Substitutions in a minibinder against CutA

The target was the divalent-cation tolerance protein CutA from Pseudonocardiaceae, and the binder was a 93-residue miniprotein. All structures and outcomes here came from a structural model, so they are plausible predictions that no experiment has checked.

Target sequence: MDYVVVTFTTDSKQLATTMAAEVASEECTCCTHIEGPIRRVHRWHGRQHASEQWRVEIEATADGADALVDHLTSHHQGEVHDLLVSDNIGHLAAGAAEPR

Starting design: SEVIKSIRRISKGVKEELKDYDVKMAEYFGEERYGLIVVAGDRYLVRLENGNIKVFRINGEDFDLIEEENNEGKSDEELTKIIVKLAYKYLLN

Structure prediction before any mutation:
Amino acid sequence: MDYVVVTFTTDSKQLATTMAAEVASEECTCCTHIEGPIRRVHRWHGRQHASEQWRVEIEATADGADALVDHLTSHHQGEVHDLLVSDNIGHLAAGAAEPR
Amino acid sequence: SEVIKSIRRISKGVKEELKDYDVKMAEYFGEERYGLIVVAGDRYLVRLENGNIKVFRINGEDFDLIEEENNEGKSDEELTKIIVKLAYKYLLN
């Protein structure tokens, strides 16, 4: 059984906990982890902005990842940030996708 | 979310076509950038972003651009085939 890792950040610990609980009830998930607070710093219109975020990491079957992504993006659209679906190459994906 | 569905569809097509090869894949859906990457043999990275496909050689923590194609206007199926062809090319080299 092939597994993928789905990660995203969200705006509060409560949101992270709620979303993790929703996905943990699915048979396609193995493990969920919540990490935070994380200080997210980004540049917007030439100004530096900072916020607190909570990262949710979900190990899911490859077949279940579509349903998971669909759930998160349809029910929590404005609350799910920086969604990544990966084959355990997170360091390479972060390097290639993030810095631009 | 049409872009997300399109990238997911392409990713699954690429994964199915290359299932017997040493490839690793990631899809990212950030605030400004959406895309798909395919890492071939841990040495090459094929990236689809905004209809543009680039191939990078992985050099430690750096990425050297070695190919670029503008594939604007192509269907998900066409993009899938292009990505598979490029990944396969670099798996053999």

The starting design laid its first strand alongside a target strand, with backbone hydrogen bonds from binder M25, E27 and F29 to target D87, V85 and L83, respectively. On the binder's first helix, I4 rested against target T73, R8 and K12 formed salt bridges with target D66, and K15 formed one with target D87. The binder's later strands and its loop residue R33 met a long target loop between I89 and A97.

Each round made substitutions in the reference, meaning the best design so far, and was compared with it. Below, residues belong to the binder unless marked as the target's.

Round 1. E27I, in the first strand, left predicted binding about unchanged. Isoleucine kept the glutamate's backbone hydrogen bond and packing with target V85, suggesting that this contact did not need a charge. R8 gained contacts, including a salt bridge to target D70, without evident benefit. The starting design remained the reference.

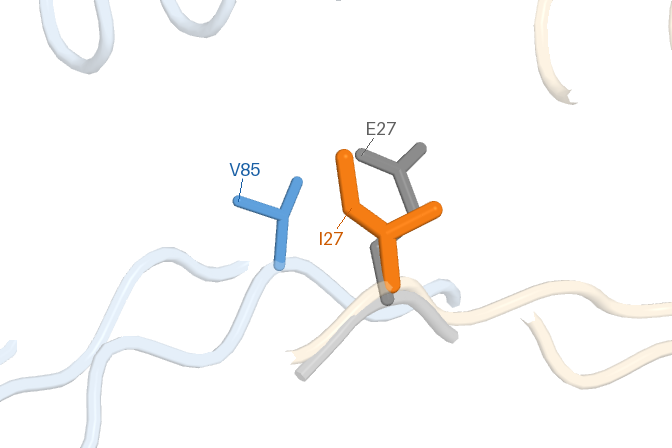
E27I beside target V85, with the old side chain in gray, the new one in orange and target residues in blue. In every panel, a dashed line is a polar contact in that particular model; the text follows the consensus of the predictions, so the two can differ.

Round 2. F29S in the first strand and R33E in a loop together ranked far worse. F29 had paired with and packed against target L83, while R33 had hydrogen-bonded to the backbone of target A97. The model could not place the variant reliably. Either the lost aromatic ring or the reversed charge could have been responsible, and neither substitution was kept.

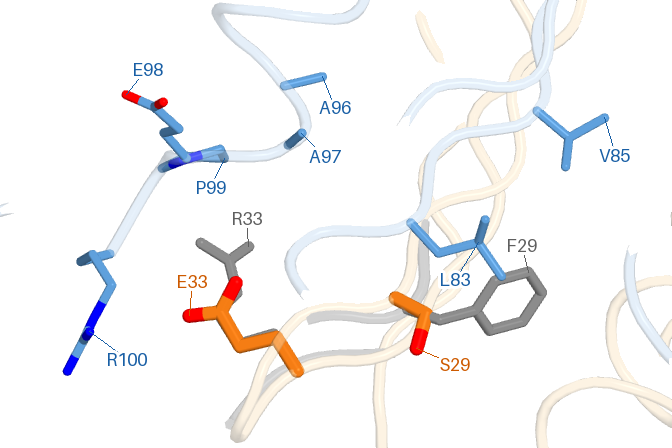
F29S and R33E with target L83, V85 and A96 through R100.

Round 3. M25R, in the first strand, improved predicted binding. Arginine preserved the methionine's backbone hydrogen bonds to target D87 and added a salt bridge to the same residue, while K15 lost its own bridge there. A positive charge probably served this aspartate better from a position already held beside it by the backbone. M25R was carried into the new reference.

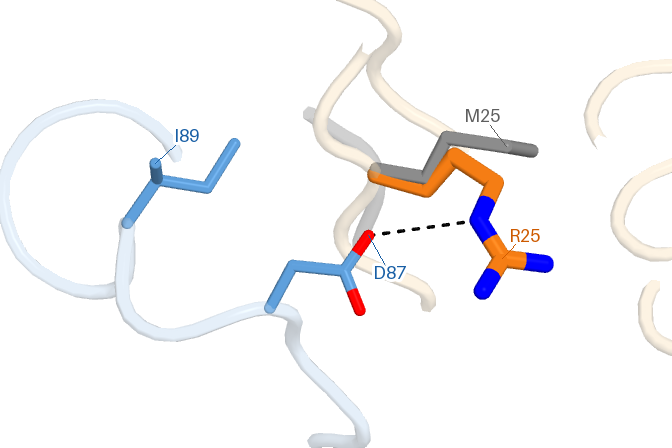
M25R near target D87 and I89.

Round 4. Combining I4K in the first helix with I37V in the second strand sharply reduced predicted binding. I4 had lain against target V69 and T73, and I37 against target A93 and A96. One substitution put a charge at a packing contact and the other shortened a nonpolar side chain. No dependable pose emerged, their effects could not be separated, and both were dropped.

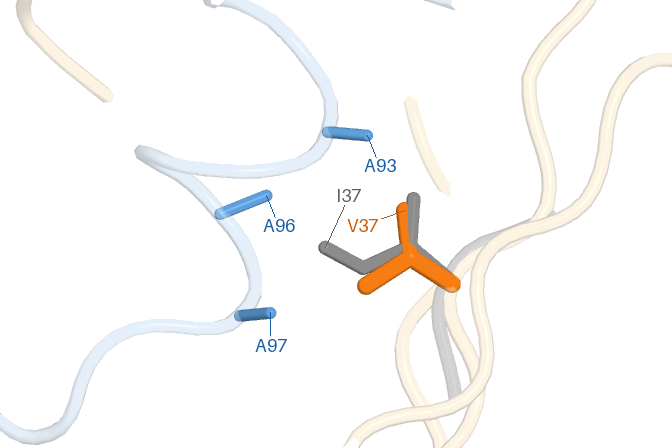
I37V with target A93, A96 and A97.

Round 5. R25M, paired with F63L in the fifth strand, ranked worse and was set aside. Methionine gave up the salt bridge to target D87, and leucine failed to maintain the phenylalanine's packing against target L92, G95 and A96. Since methionine had already ranked below arginine, the decline did not establish a separate cost for F63L.

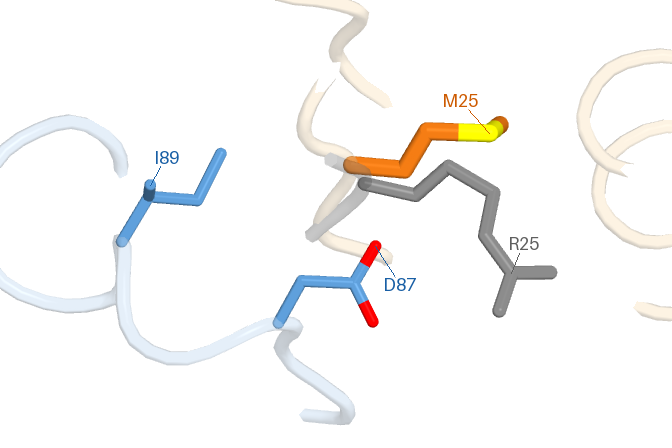
R25M near target D87 and I89.

Round 6. With R25K, the design ranked about level with the reference. Lysine retained both the backbone hydrogen bonds and the salt bridge to target D87, although some packing against the target loop disappeared elsewhere. This suggested that positive charge mattered more than the particular shape of arginine. The reference kept R25.

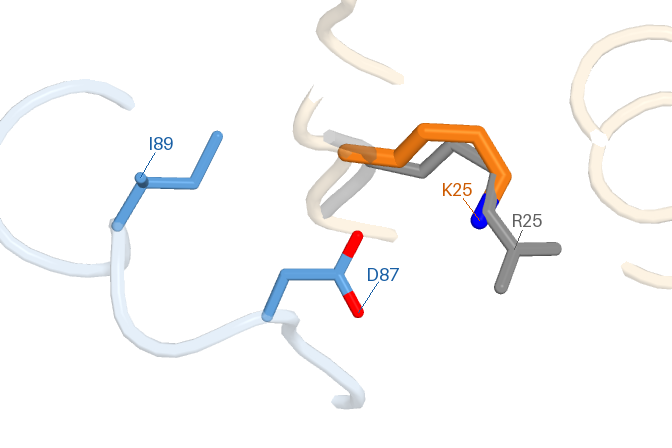
R25K beside target D87 and I89.

Round 7. Predicted binding was reduced by R8M in the first helix. Methionine still lay against target D66 but could not reproduce the arginine's salt bridge, and I37 lost contact with target A96. A long, neutral side chain was apparently an incomplete substitute opposite this acidic helix residue, so R8 stayed.

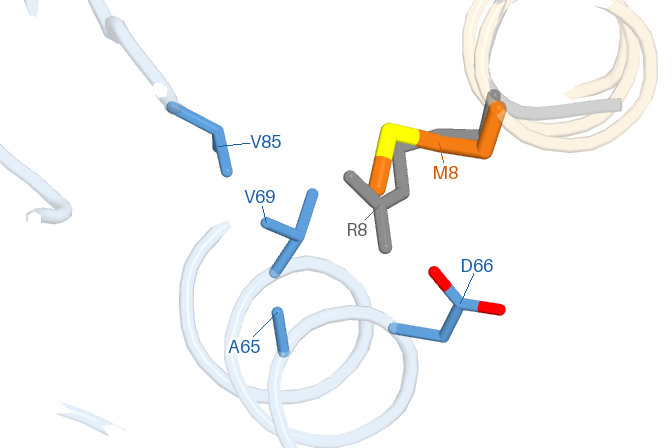
R8M with target A65, D66, V69 and V85.

Round 8. I4S, also in the first helix, ranked far worse. Isoleucine had covered target V69 and T73, whereas the small, polar serine made no lasting contact. Because this substitution came alone, it pointed to nonpolar packing against the target helix as an important part of the interface. I4 was retained.

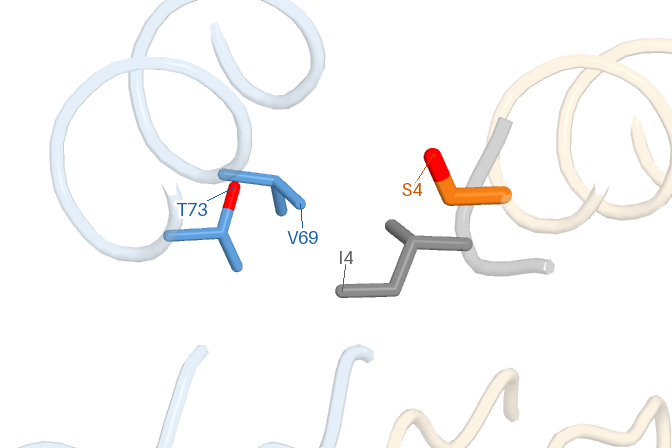
I4S opposite target V69 and T73.

Round 9. V39Y, in the second strand, ranked better. Valine had packed against target I89 alone; tyrosine also reached target L92 and hydrogen-bonded to its backbone. R47 and F56 gained contacts with target P99, while A26 lost its packing. Tyrosine probably suited this loop because it offered both a broad ring and a hydroxyl group. Y39 joined R25 in the reference.

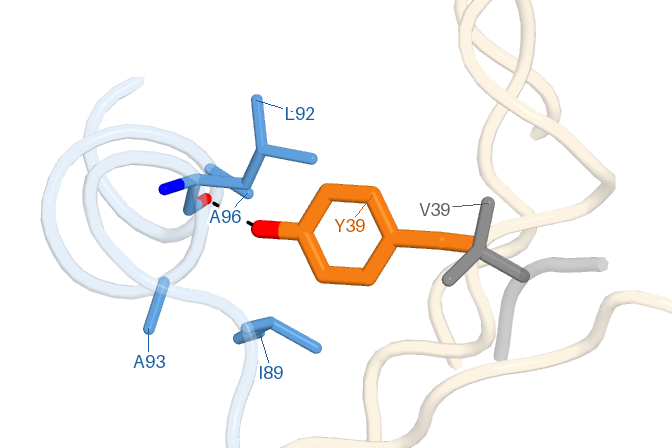
V39Y among target I89, L92, A93 and A96.

Round 10. Two first-strand substitutions, A26I and Y28F, together improved predicted binding. Alanine had only grazed the target strand, but isoleucine packed against target S86 and A93. Y28 had rested on target A97, whereas phenylalanine merely brushed target L83 and L84. Better filling at position 26 was a plausible explanation, though neither substitution was tested alone. Both entered the reference.

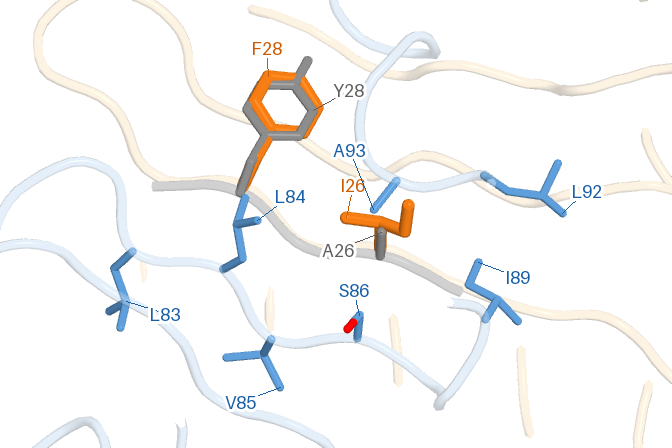
A26I and Y28F with target L83 through S86, I89, L92 and A93.

Round 11. The design carrying I4F in the first helix and K24L in the first strand ranked far worse and was discarded. I4 had contacted target T73, and K24 had lain against target D87 and I89. The variant's placement was too uncertain to interpret, leaving added bulk at position 4 and lost charge at position 24 as possible causes.

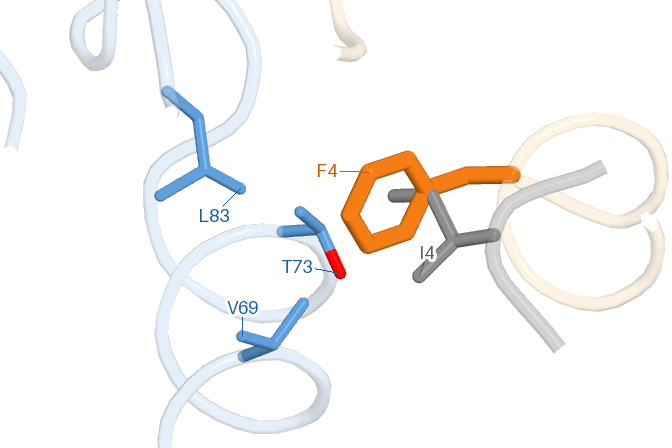
I4F near target V69, T73 and L83.

Round 12. R25I greatly reduced predicted binding. The backbone hydrogen bonds to target D87 survived, but the side chain's packing and salt bridge were lost, and a renewed bridge from K15 did not compensate. Beyond lacking charge, the short, branched isoleucine may have fitted this site poorly. The reference stood.

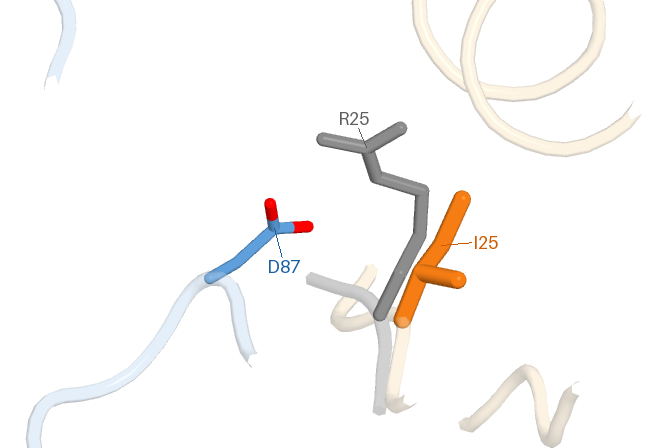
R25I beside target D87.

Round 13. Predicted binding was essentially unchanged by K24H. Histidine packed against target N88 in place of the lysine's partners, target D87 and I89, and some contacts with target S86 and P99 lapsed elsewhere. Position 24 therefore seemed not to require lysine, although K24 stayed in the reference.

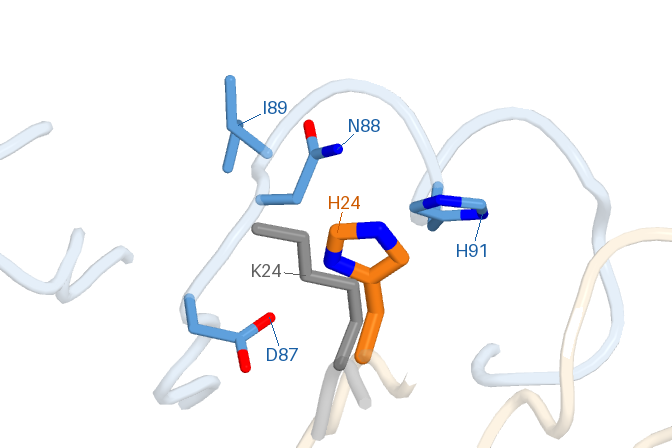
K24H with target D87, N88, I89 and H91.

Round 14. R25M and Y39L together ranked worse. Methionine kept the backbone bonds and packing with target D87 but lacked the salt bridge. Leucine scarcely reached target I89 and could not make the tyrosine's hydrogen bond to target L92. Both removed interactions associated with earlier gains, so their shares of the decline were unclear. Neither was carried forward.

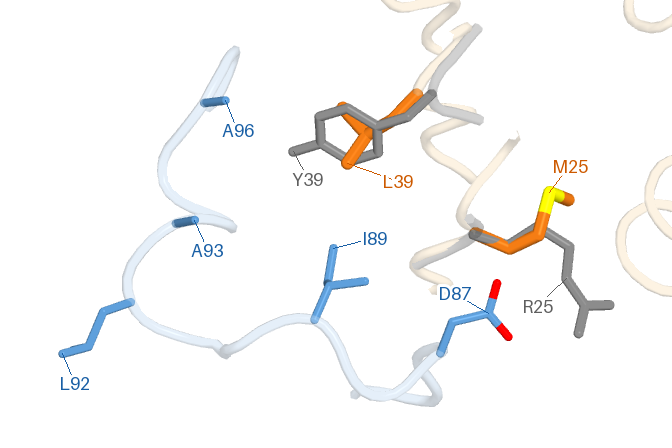
R25M and Y39L with target D87, I89, L92, A93 and A96.

Round 15. R25H reduced predicted binding. Histidine still packed against target D87 and kept a hydrogen bond to it, but lost both the salt bridge and the backbone-to-backbone bond. Neighboring I26 also lost its packing. Shorter than arginine or lysine and usually uncharged, histidine was probably a poorer partner for the aspartate. Arginine was kept.

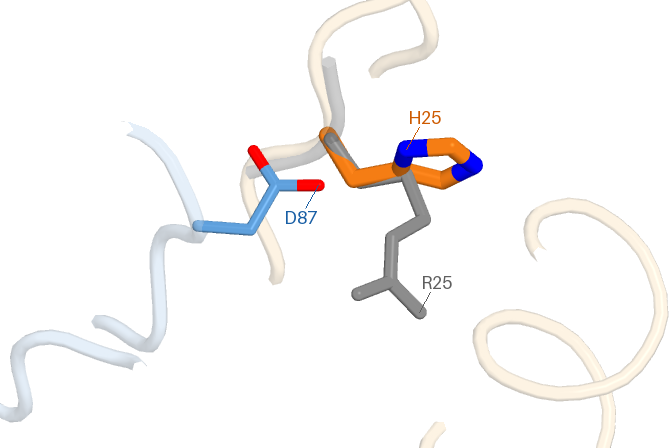
R25H next to target D87.

Round 16. With F29I in the first strand, the design ranked worse and was not adopted. Both side chains packed against target L83, and the backbone hydrogen bond persisted, so the local contacts did not explain the result. The flat aromatic ring may have covered this nonpolar surface better than a branched side chain did.

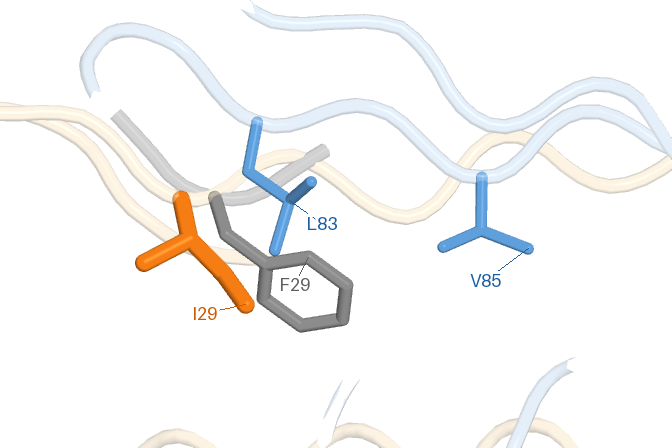
F29I beside target L83 and V85.

Round 17. F63M, in the fifth strand, made little difference to the ranking. Phenylalanine had rested against target G95, A96 and P99, while methionine found no consistent partner. That packing apparently contributed little, a reminder that a visible contact need not be an important one. The reference retained F63.

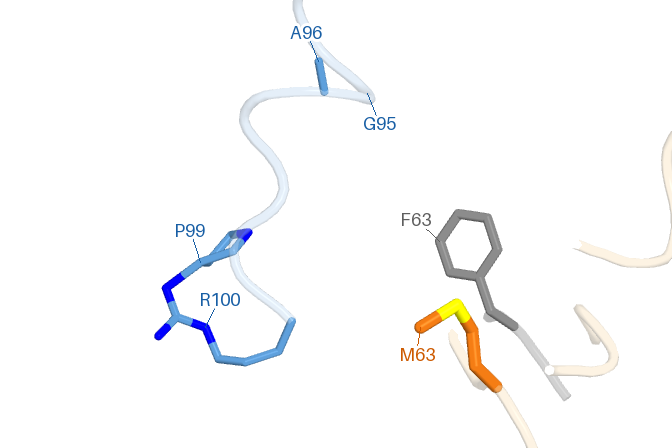
F63M with target G95, A96, P99 and R100.

Round 18. The loop substitution R33N reduced predicted binding. Arginine had hydrogen-bonded to the backbone of target A97 and P99 and packed against target R100, despite their like charges. The shorter asparagine held none of these contacts. Arginine's reach and hydrogen bonding probably outweighed any repulsion, and it stayed.

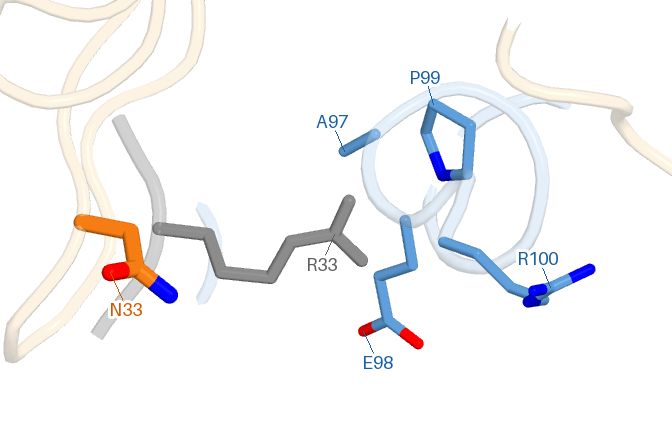
R33N alongside target A97 through R100.

Round 19. I4W ranked worse than the reference. Tryptophan exchanged the isoleucine's contact with target T73 for packing against target D66, V69 and D70. The binder shifted, and K24 and I26 lost contacts with target D87 and A93, respectively. The large ring seemed to fit only at the expense of packing elsewhere, and it was not kept.

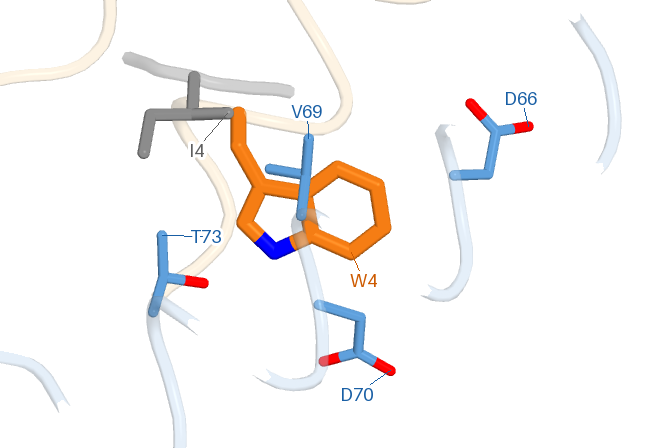
I4W with target D66, V69, D70 and T73.

The best design overall was the reference established in round 10. It carried M25R, A26I, Y28F and V39Y, ranked far better than the starting design, and had a confidently predicted interface.

Final design: SEVIKSIRRISKGVKEELKDYDVKRIEFFGEERYGLIVYAGDRYLVRLENGNIKVFRINGEDFDLIEEENNEGKSDEELTKIIVKLAYKYLLN

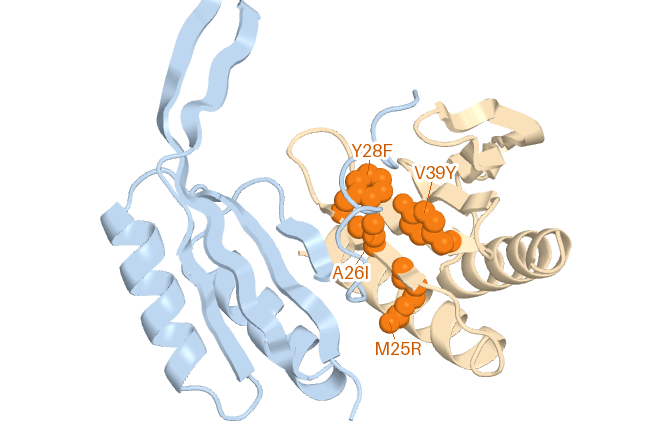
The final complex, with the target in pale blue, the binder in pale orange and side chains that differ from the start as orange spheres.

The predictions favored a binder whose first strand paired with target L83, V85 and D87 and carried a long, positive side chain at position 25. Arginine and lysine served about equally there, while methionine, histidine and especially isoleucine ranked lower. Along the same strand, phenylalanine was preferred to isoleucine at position 29, and I26 and F28 were favored as a pair.

Against the target helix, the model preferred a medium-sized nonpolar residue at position 4 and an arginine at position 8 facing target D66. Against the target loop, it preferred side chains long enough to hydrogen-bond to the backbone, namely Y39 and R33. Positions 24, 27 and 63 each tolerated the substitution tried there alone. For predicted binding, the changes to avoid were removing the positive charge at 8 or 25, shortening R33, giving up the ring at 29, and making position 4 either small and polar or very bulky.